Designing a helical minibinder against a Hymenobacter STAS/SEC14 domain protein

How does a small, highly charged pair of helices hold on to a surface where aromatic and aliphatic side chains lie among polar ones? It has to cover the nonpolar groups without stranding the polar groups away from water or a partner. That is the problem posed by our target, a STAS/SEC14 domain-containing protein from Hymenobacter.

The target sequence is: MFFLTTRAMSSLHLEPVGTVADANGKPLVDFLHSPTQKVLCARWYGNLTGREVTHVAQEYLRAQTTLYCPLLLNDKSQATGDWNEAMDWLEYEWLPQAMEGGLRAIAYVFSPDMHNQLASLTFFERVRKHIPIQLFYDVPAAWQWLRIQPQPLHRPPHTANPT

The starting binder, 81 residues long, is: DDEDEDFDEEDIEAVRKAQKRNLKKMLKDVEGYIDFLEKQLKKADDGGDGEEEKEHRRKLRKLIKDSKKARKIIKKLLKEV

In silico complex, binder last:
Amino acid sequence: MFFLTTRAMSSLHLEPVGTVADANGKPLVDFLHSPTQKVLCARWYGNLTGREVTHVAQEYLRAQTTLYCPLLLNDKSQATGDWNEAMDWLEYEWLPQAMEGGLRAIAYVFSPDMHNQLASLTFFERVRKHIPIQLFYDVPAAWQWLRIQPQPLHRPPHTANPT
Amino acid sequence: DDEDEDFDEEDIEAVRKAQKRNLKKMLKDVEGYIDFLEKQLKKADDGGDGEEEKEHRRKLRKLIKDSKKARKIIKKLLKEV
Repeated sequence: MFFLTTRAMSSLHLEPVGTVADANGKPLVDFLHSPTQKVLCARWYGNLTGREVTHVAQEYLRAQTTLYCPLLLNDKSQATGDWNEAMDWLEYEWLPQAMEGGLRAIAYVFSPDMHNQLASLTFFERVRKHIPIQLFYDVPAAWQWLRIQPQPLHRPPHTANPT
Repeated sequence: DDEDEDFDEEDIEAVRKAQKRNLKKMLKDVEGYIDFLEKQLKKADDGGDGEEEKEHRRKLRKLIKDSKKARKIIKKLLKEV
């Protein structure tokens, strides 16, 4: 008799680990994490600019210094706005640092706002050259894809001790 | 050895089907948006030539161009599924 994981693994078990707000205190993103499912969820809000996306992306890198989480569920379903001006920085500065910090795959949930979608499609085209990324309209579909992505089990680099 | 392989294959196929469904929905939505924008541009072309009306048409043309780029990307992804 073995445990079939369909019900337990089909549900996300996320706990809040941080929020990022703009200079006026308006919320930009909630970071939610499941250490057992090895997923970090970024749930975005508001009418986003490139500066705000860059700021949140920098906070993601900070969170990853302790989380080292290979899976990112990037949920823009509650957000609007055109953030295309961040695109070069995201590809050439942010993404290499995110990968060094353990990022292995992204499931990207679209905003219904077409301005945000157009920026998100550009980001998808640039990132897919480097790591697995896929686009979704809803979180359940995004999670089903993300959970089957390869993520080799390995020790954290600074604490590795072969025994 | 065949039990674990069957489970993995069902998960992969379910993910592929969900991915295709999502991409088809995205394509339908962007095509509807393009149609909406083109109708709005046609109305704006029949309008006046003030600076506000010219700016409105310029914004519509940019949105149409960007949405057509999005349509092309989504169609490419559908071929890859």

All structures and binding effects here are predicted by computation, not measured.

At the start, the binder's first helix sets V15 against target Q144, W145 and I148, and M26 against target F110, L135, F136 and Y137. Its second helix reaches target L121, F124 and R128. Every mutation is in the binder, and residues numbered above 100 always belong to the target. Each design is built from, and compared with, the best one so far, which we call the parent sequence.

We begin with N to L at position 22 and K to E at position 76. N22 grazes L135, F136 and Y137, while K76 sits near the like-charged R128. The pair is computed to be neutral, so the parent stays. L22 rests more fully on the same residues and E76 has no steady partner. Binder I73 also leaves L121, so gains and losses may cancel.

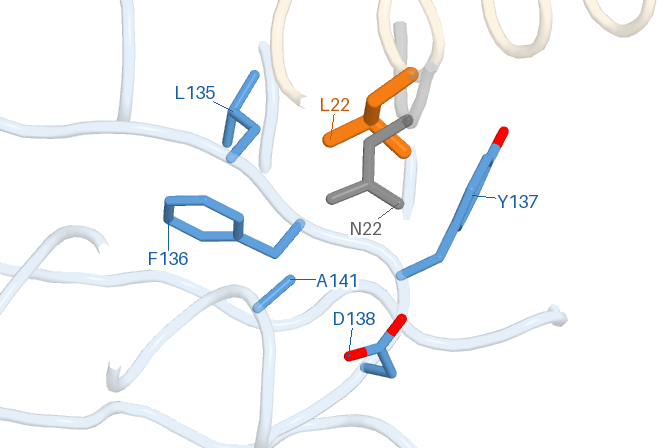
N to L at position 22 near target L135, F136 and Y137, with the old side chain gray, the new one orange and target residues blue. In every panel, a dashed line is a polar contact in that particular model; the discussion ignores those that don't recur across predictions.

Next comes Y to D at position 33, where the first helix lies against M114. This is computed to make little difference and is set aside. Aspartate still touches M114, suggesting that the ring is dispensable in this parent.

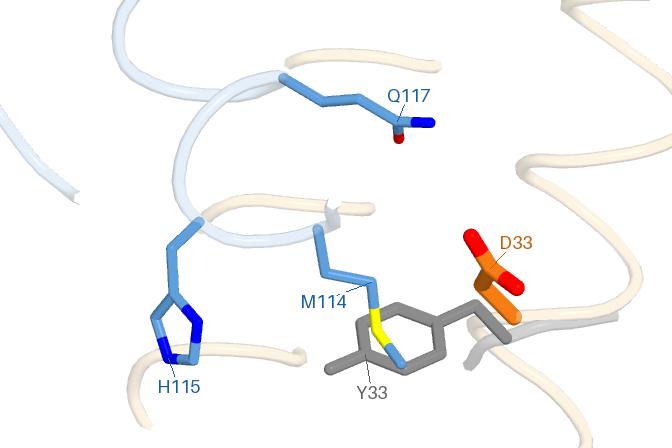
Y to D at position 33, with target M114, H115 and Q117.

On the second helix, we have L to Y at position 63 and L to W at position 77, replacing leucines that touch H115 and F124 respectively. The computed effect is neutral, and neither is kept. Both partners remain and W77 adds R128 and Q134, so wider contact need not bring a benefit.

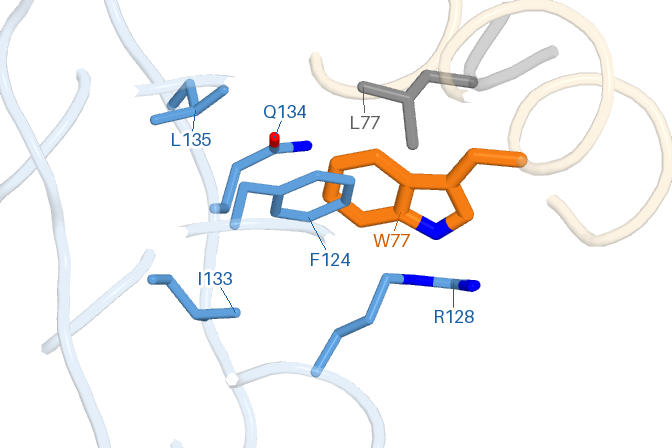
L to W at position 77, with target F124, R128 and Q134.

D to I at position 29 replaces a first-helix aspartate that hydrogen bonds to Y137. The design is computed to be level with the parent, which stays. Isoleucine lies against Y137 without that bond, which may therefore be worth little.

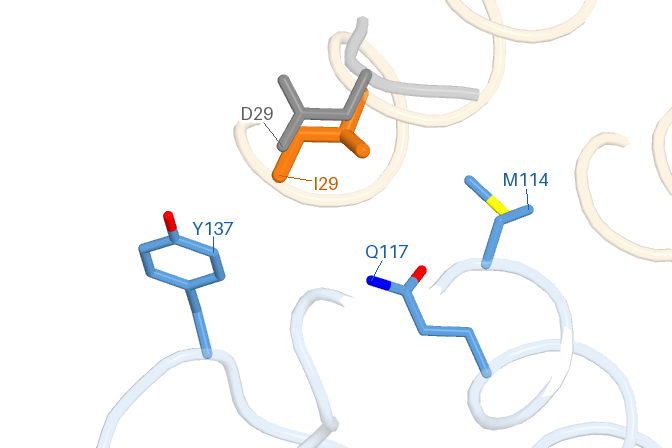
D to I at position 29, with target M114, Q117 and Y137.

D to S at position 1 alters the terminal loop, where the aspartate has no lasting target contact. It is computed to be neutral and is dropped. Serine finds no partner either, although the binder shifts, with Q19 hydrogen bonding to W145 and N22 to the backbone of Y137.

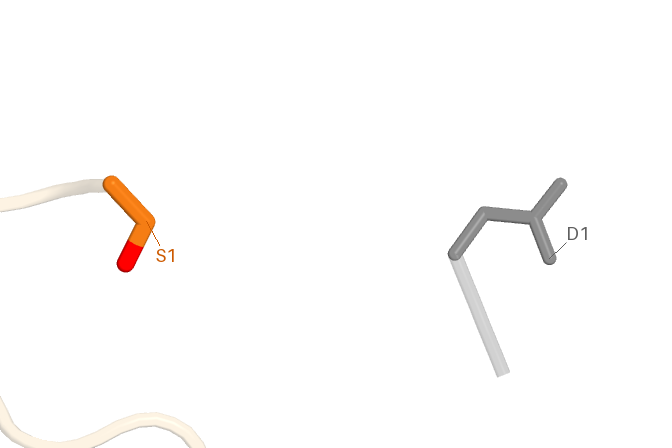
D to S at position 1, with the old binder overlaid on the new pose and no target residue near enough to draw.

Now take K to Q at position 25, a first-helix lysine lying against Y137. The computed result is essentially unchanged, and lysine stays. Glutamine makes the same contact, so the charge seems unimportant.

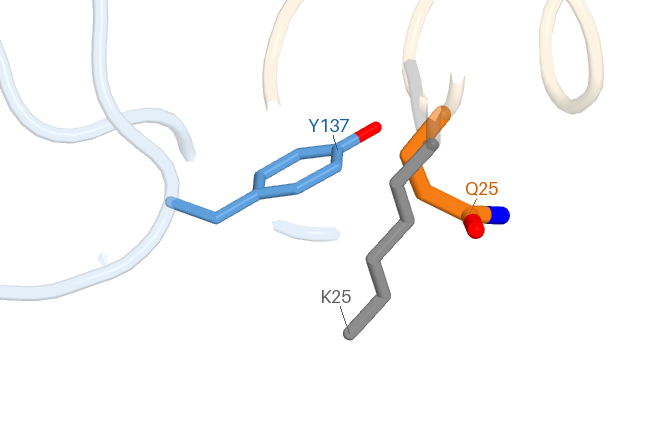
K to Q at position 25, beside target Y137.

N to S at position 22 shortens the side chain that brushes L135, F136 and Y137. This is computed to be strongly favorable and gives a new parent sequence. Serine sits against F136 and Y137 and hydrogen bonds to the Y137 backbone. The binder resettles, bringing A18 to A141, Q19 to W145 and M26 to Q117, while V30 leaves M114 and Y137 loses its contact with M26 and its bond to D29. Asparagine made the same backbone bond in the position 1 design without benefit, so the likely advantage is a hydrogen bond from a side chain small enough to let the helix fit closely.

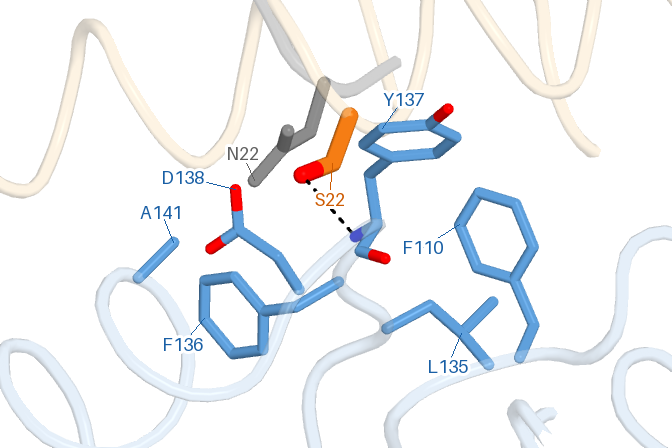
N to S at position 22, with target F136, Y137 and A141.

On this parent come Y to Q at position 33 and L to F at position 77. Y33 now touches M114 and L118, and L77 touches F124. The pair is computed to be unfavorable and is discarded. F77 adds E125 and R128, but Q33 loses L118, and the new contacts of A18 with A141 and M26 with Q117 disappear. The first helix may be less well seated, though we cannot blame either mutation alone.

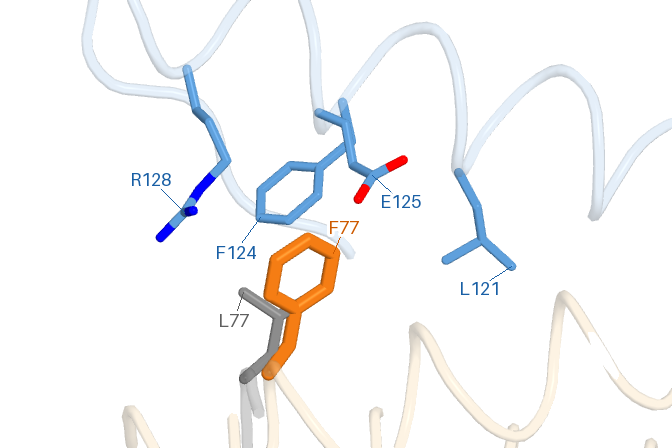
L to F at position 77, with target F124, E125 and R128.

K to W at position 25 puts an aromatic ring where lysine meets Y137. It is computed to be favorable and joins the parent sequence. Tryptophan only skims F110 and Y137, binder L63 regains H115, and Q19 and S22 lose some packing. An aromatic neighborhood may suit the indole, but these light contacts do not clearly explain the gain.

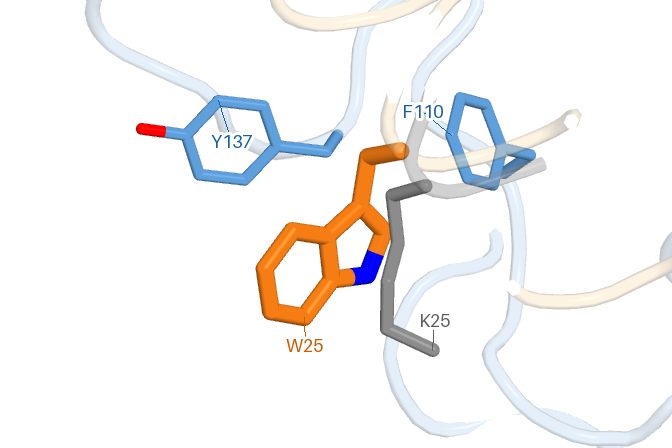
K to W at position 25, with target F110 and Y137.

Next door, M to N at position 26 replaces a methionine touching F110, Q117 and L135. This is computed to be strongly unfavorable, and methionine stays. The binder can no longer be placed reliably, so there are no new contacts to read. A short polar amide probably cannot fill this largely nonpolar site.

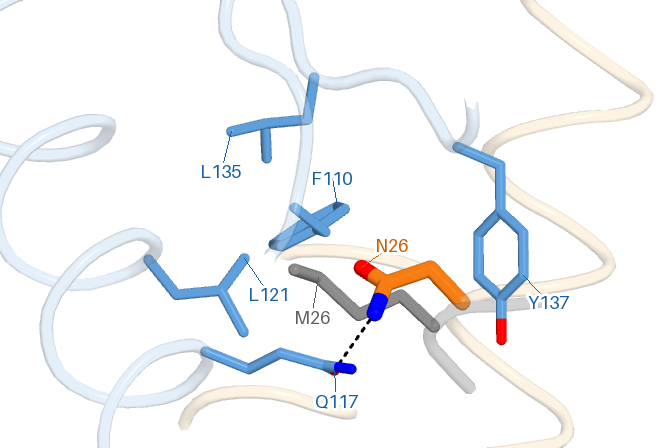
M to N at position 26, with target F110, Q117 and L135.

Another design combines A to I at position 18, where alanine lightly touches A141, with M to S at position 26, facing F110, Q117 and L135. It is computed to be strongly unfavorable and is rejected. Again no dependable arrangement emerges. Losing methionine is a plausible cause, but the isoleucine may contribute.

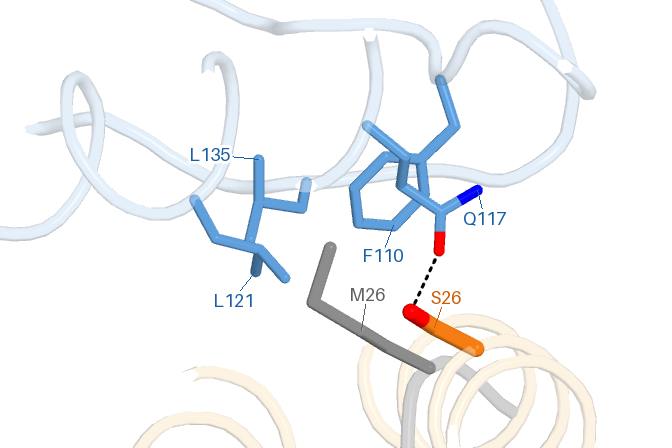
M to S at position 26, with target F110, Q117, L121 and L135.

Consider D to Y at position 29, where aspartate now touches M114 and hydrogen bonds to Q117. The mutation is computed to be neutral and is not retained. Tyrosine spreads across F110, P112, Q117 and Y137, perhaps making up for the lost bond.

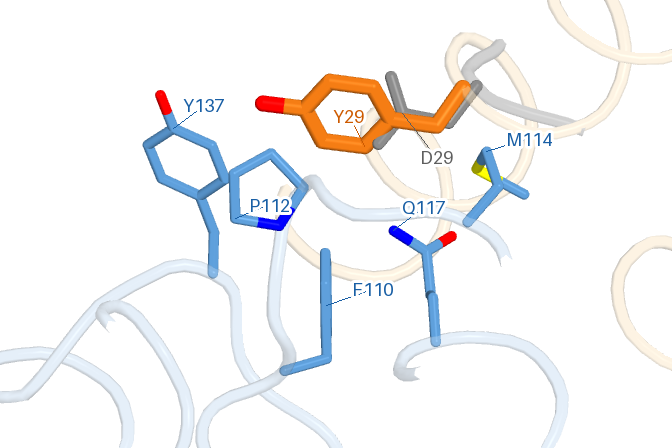
D to Y at position 29, with target F110, P112, Q117 and Y137.

What about D to F at position 29, replacing that same partner of M114 and Q117? It is computed to be strongly unfavorable, so aspartate stays. Phenylalanine touches F110 and Q117, while binder Y33 loses L118 and I73 loses L121. Its packing may compensate less well than tyrosine's. Isoleucine was tolerated in the earlier parent, so this is no general rule against nonpolar residues here.

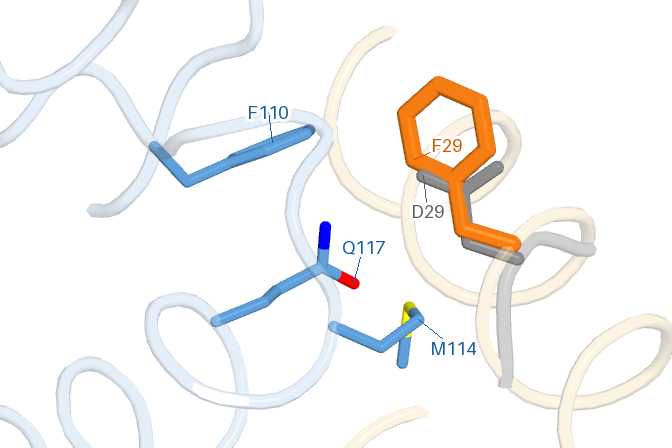
D to F at position 29, with target F110, M114 and Q117.

D to Y at position 1 returns to the terminal aspartate, which has no regular target partner. The computed effect is neutral, leaving the parent in place. Tyrosine also stays unengaged, presumably because it lies too far from the interface.

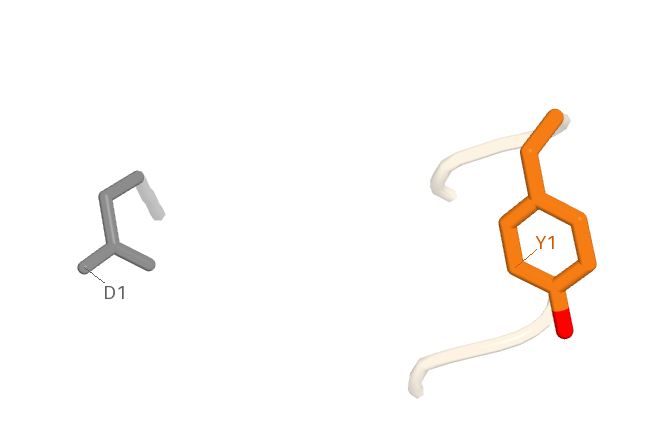
D to Y at position 1, with the old binder overlaid on the new pose and no target residue near enough to draw.

F to S at position 7 removes a ring that rests on R147 and I148, early in the first helix. This is computed to be neutral and is not carried forward. Serine holds neither contact, suggesting that this edge contributes little.

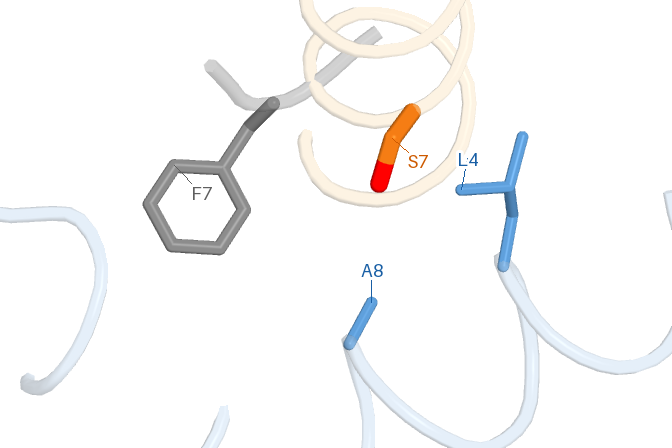
F to S at position 7, with the old binder overlaid on the new pose and target L4 and A8 drawn.

F to M at position 7 offers R147 and I148 a flexible chain in place of the ring. The design is computed to be on a par with the parent, which stays. Methionine keeps only I148, consistent with a tolerant position.

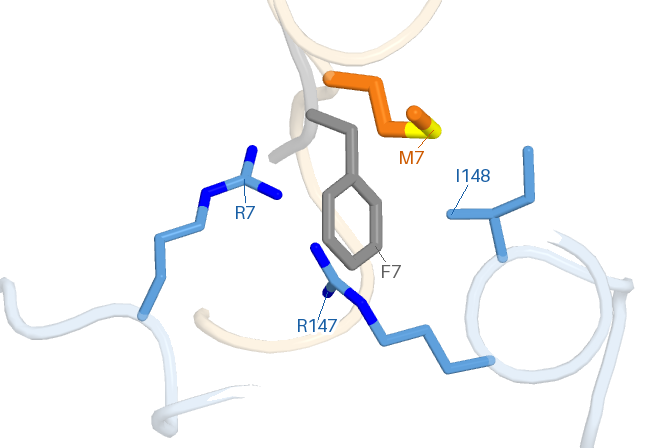
F to M at position 7, with target R7, R147 and I148.

Now we pair Q to I at position 19 with I to A at position 73, one on each helix. Q19 touches and hydrogen bonds to Q134, while I73 lies against L121 and E125. The design is computed to be favorable and becomes the parent sequence. I19 contacts Q134 and F136, and A73 just reaches E125. A branched nonpolar side chain plausibly suits the F136 ring, but neither mutation is tested alone.

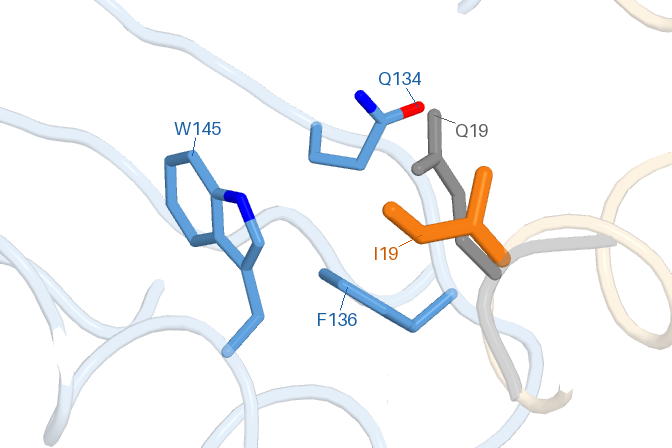
Q to I at position 19, with target Q134, F136 and W145.

The best design overall carries I19, S22, W25 and A73. It is computed to be far more favorable than the start, with a confidently predicted interface.

Its sequence is: DDEDEDFDEEDIEAVRKAIKRSLKWMLKDVEGYIDFLEKQLKKADDGGDGEEEKEHRRKLRKLIKDSKKARKAIKKLLKEV

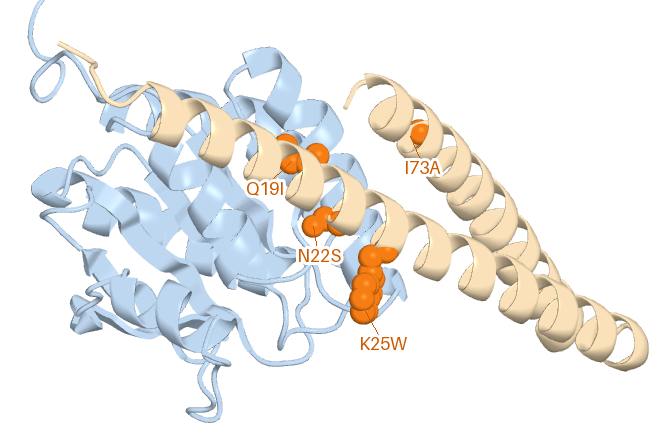
The final complex, with the target pale blue, the binder pale orange and side chains that differ from the start as orange spheres.

So what does this target want? The predictions favor a first helix fitted closely along target Q134 to Y137, with a small hydrogen-bonding serine at binder position 22, tryptophan at 25, and a long nonpolar methionine at 26 reaching F110, L121 and L135. They favor isoleucine at 19 and alanine at 73 as a pair. Around this center, the modelled binder keeps V15 on W145, D29 bonded to Q117, Y33 on M114 and L118, I74 on L121, L77 on F124, and E80 in a salt bridge with R128.

The predictions argue against short polar residues at 26, phenylalanine at 29, and glutamine at 33 combined with phenylalanine at 77. They are indifferent to the mutations tried at 1 and 7, and they reward a good fit beside target F136 and Y137 more than added bulk on the second helix.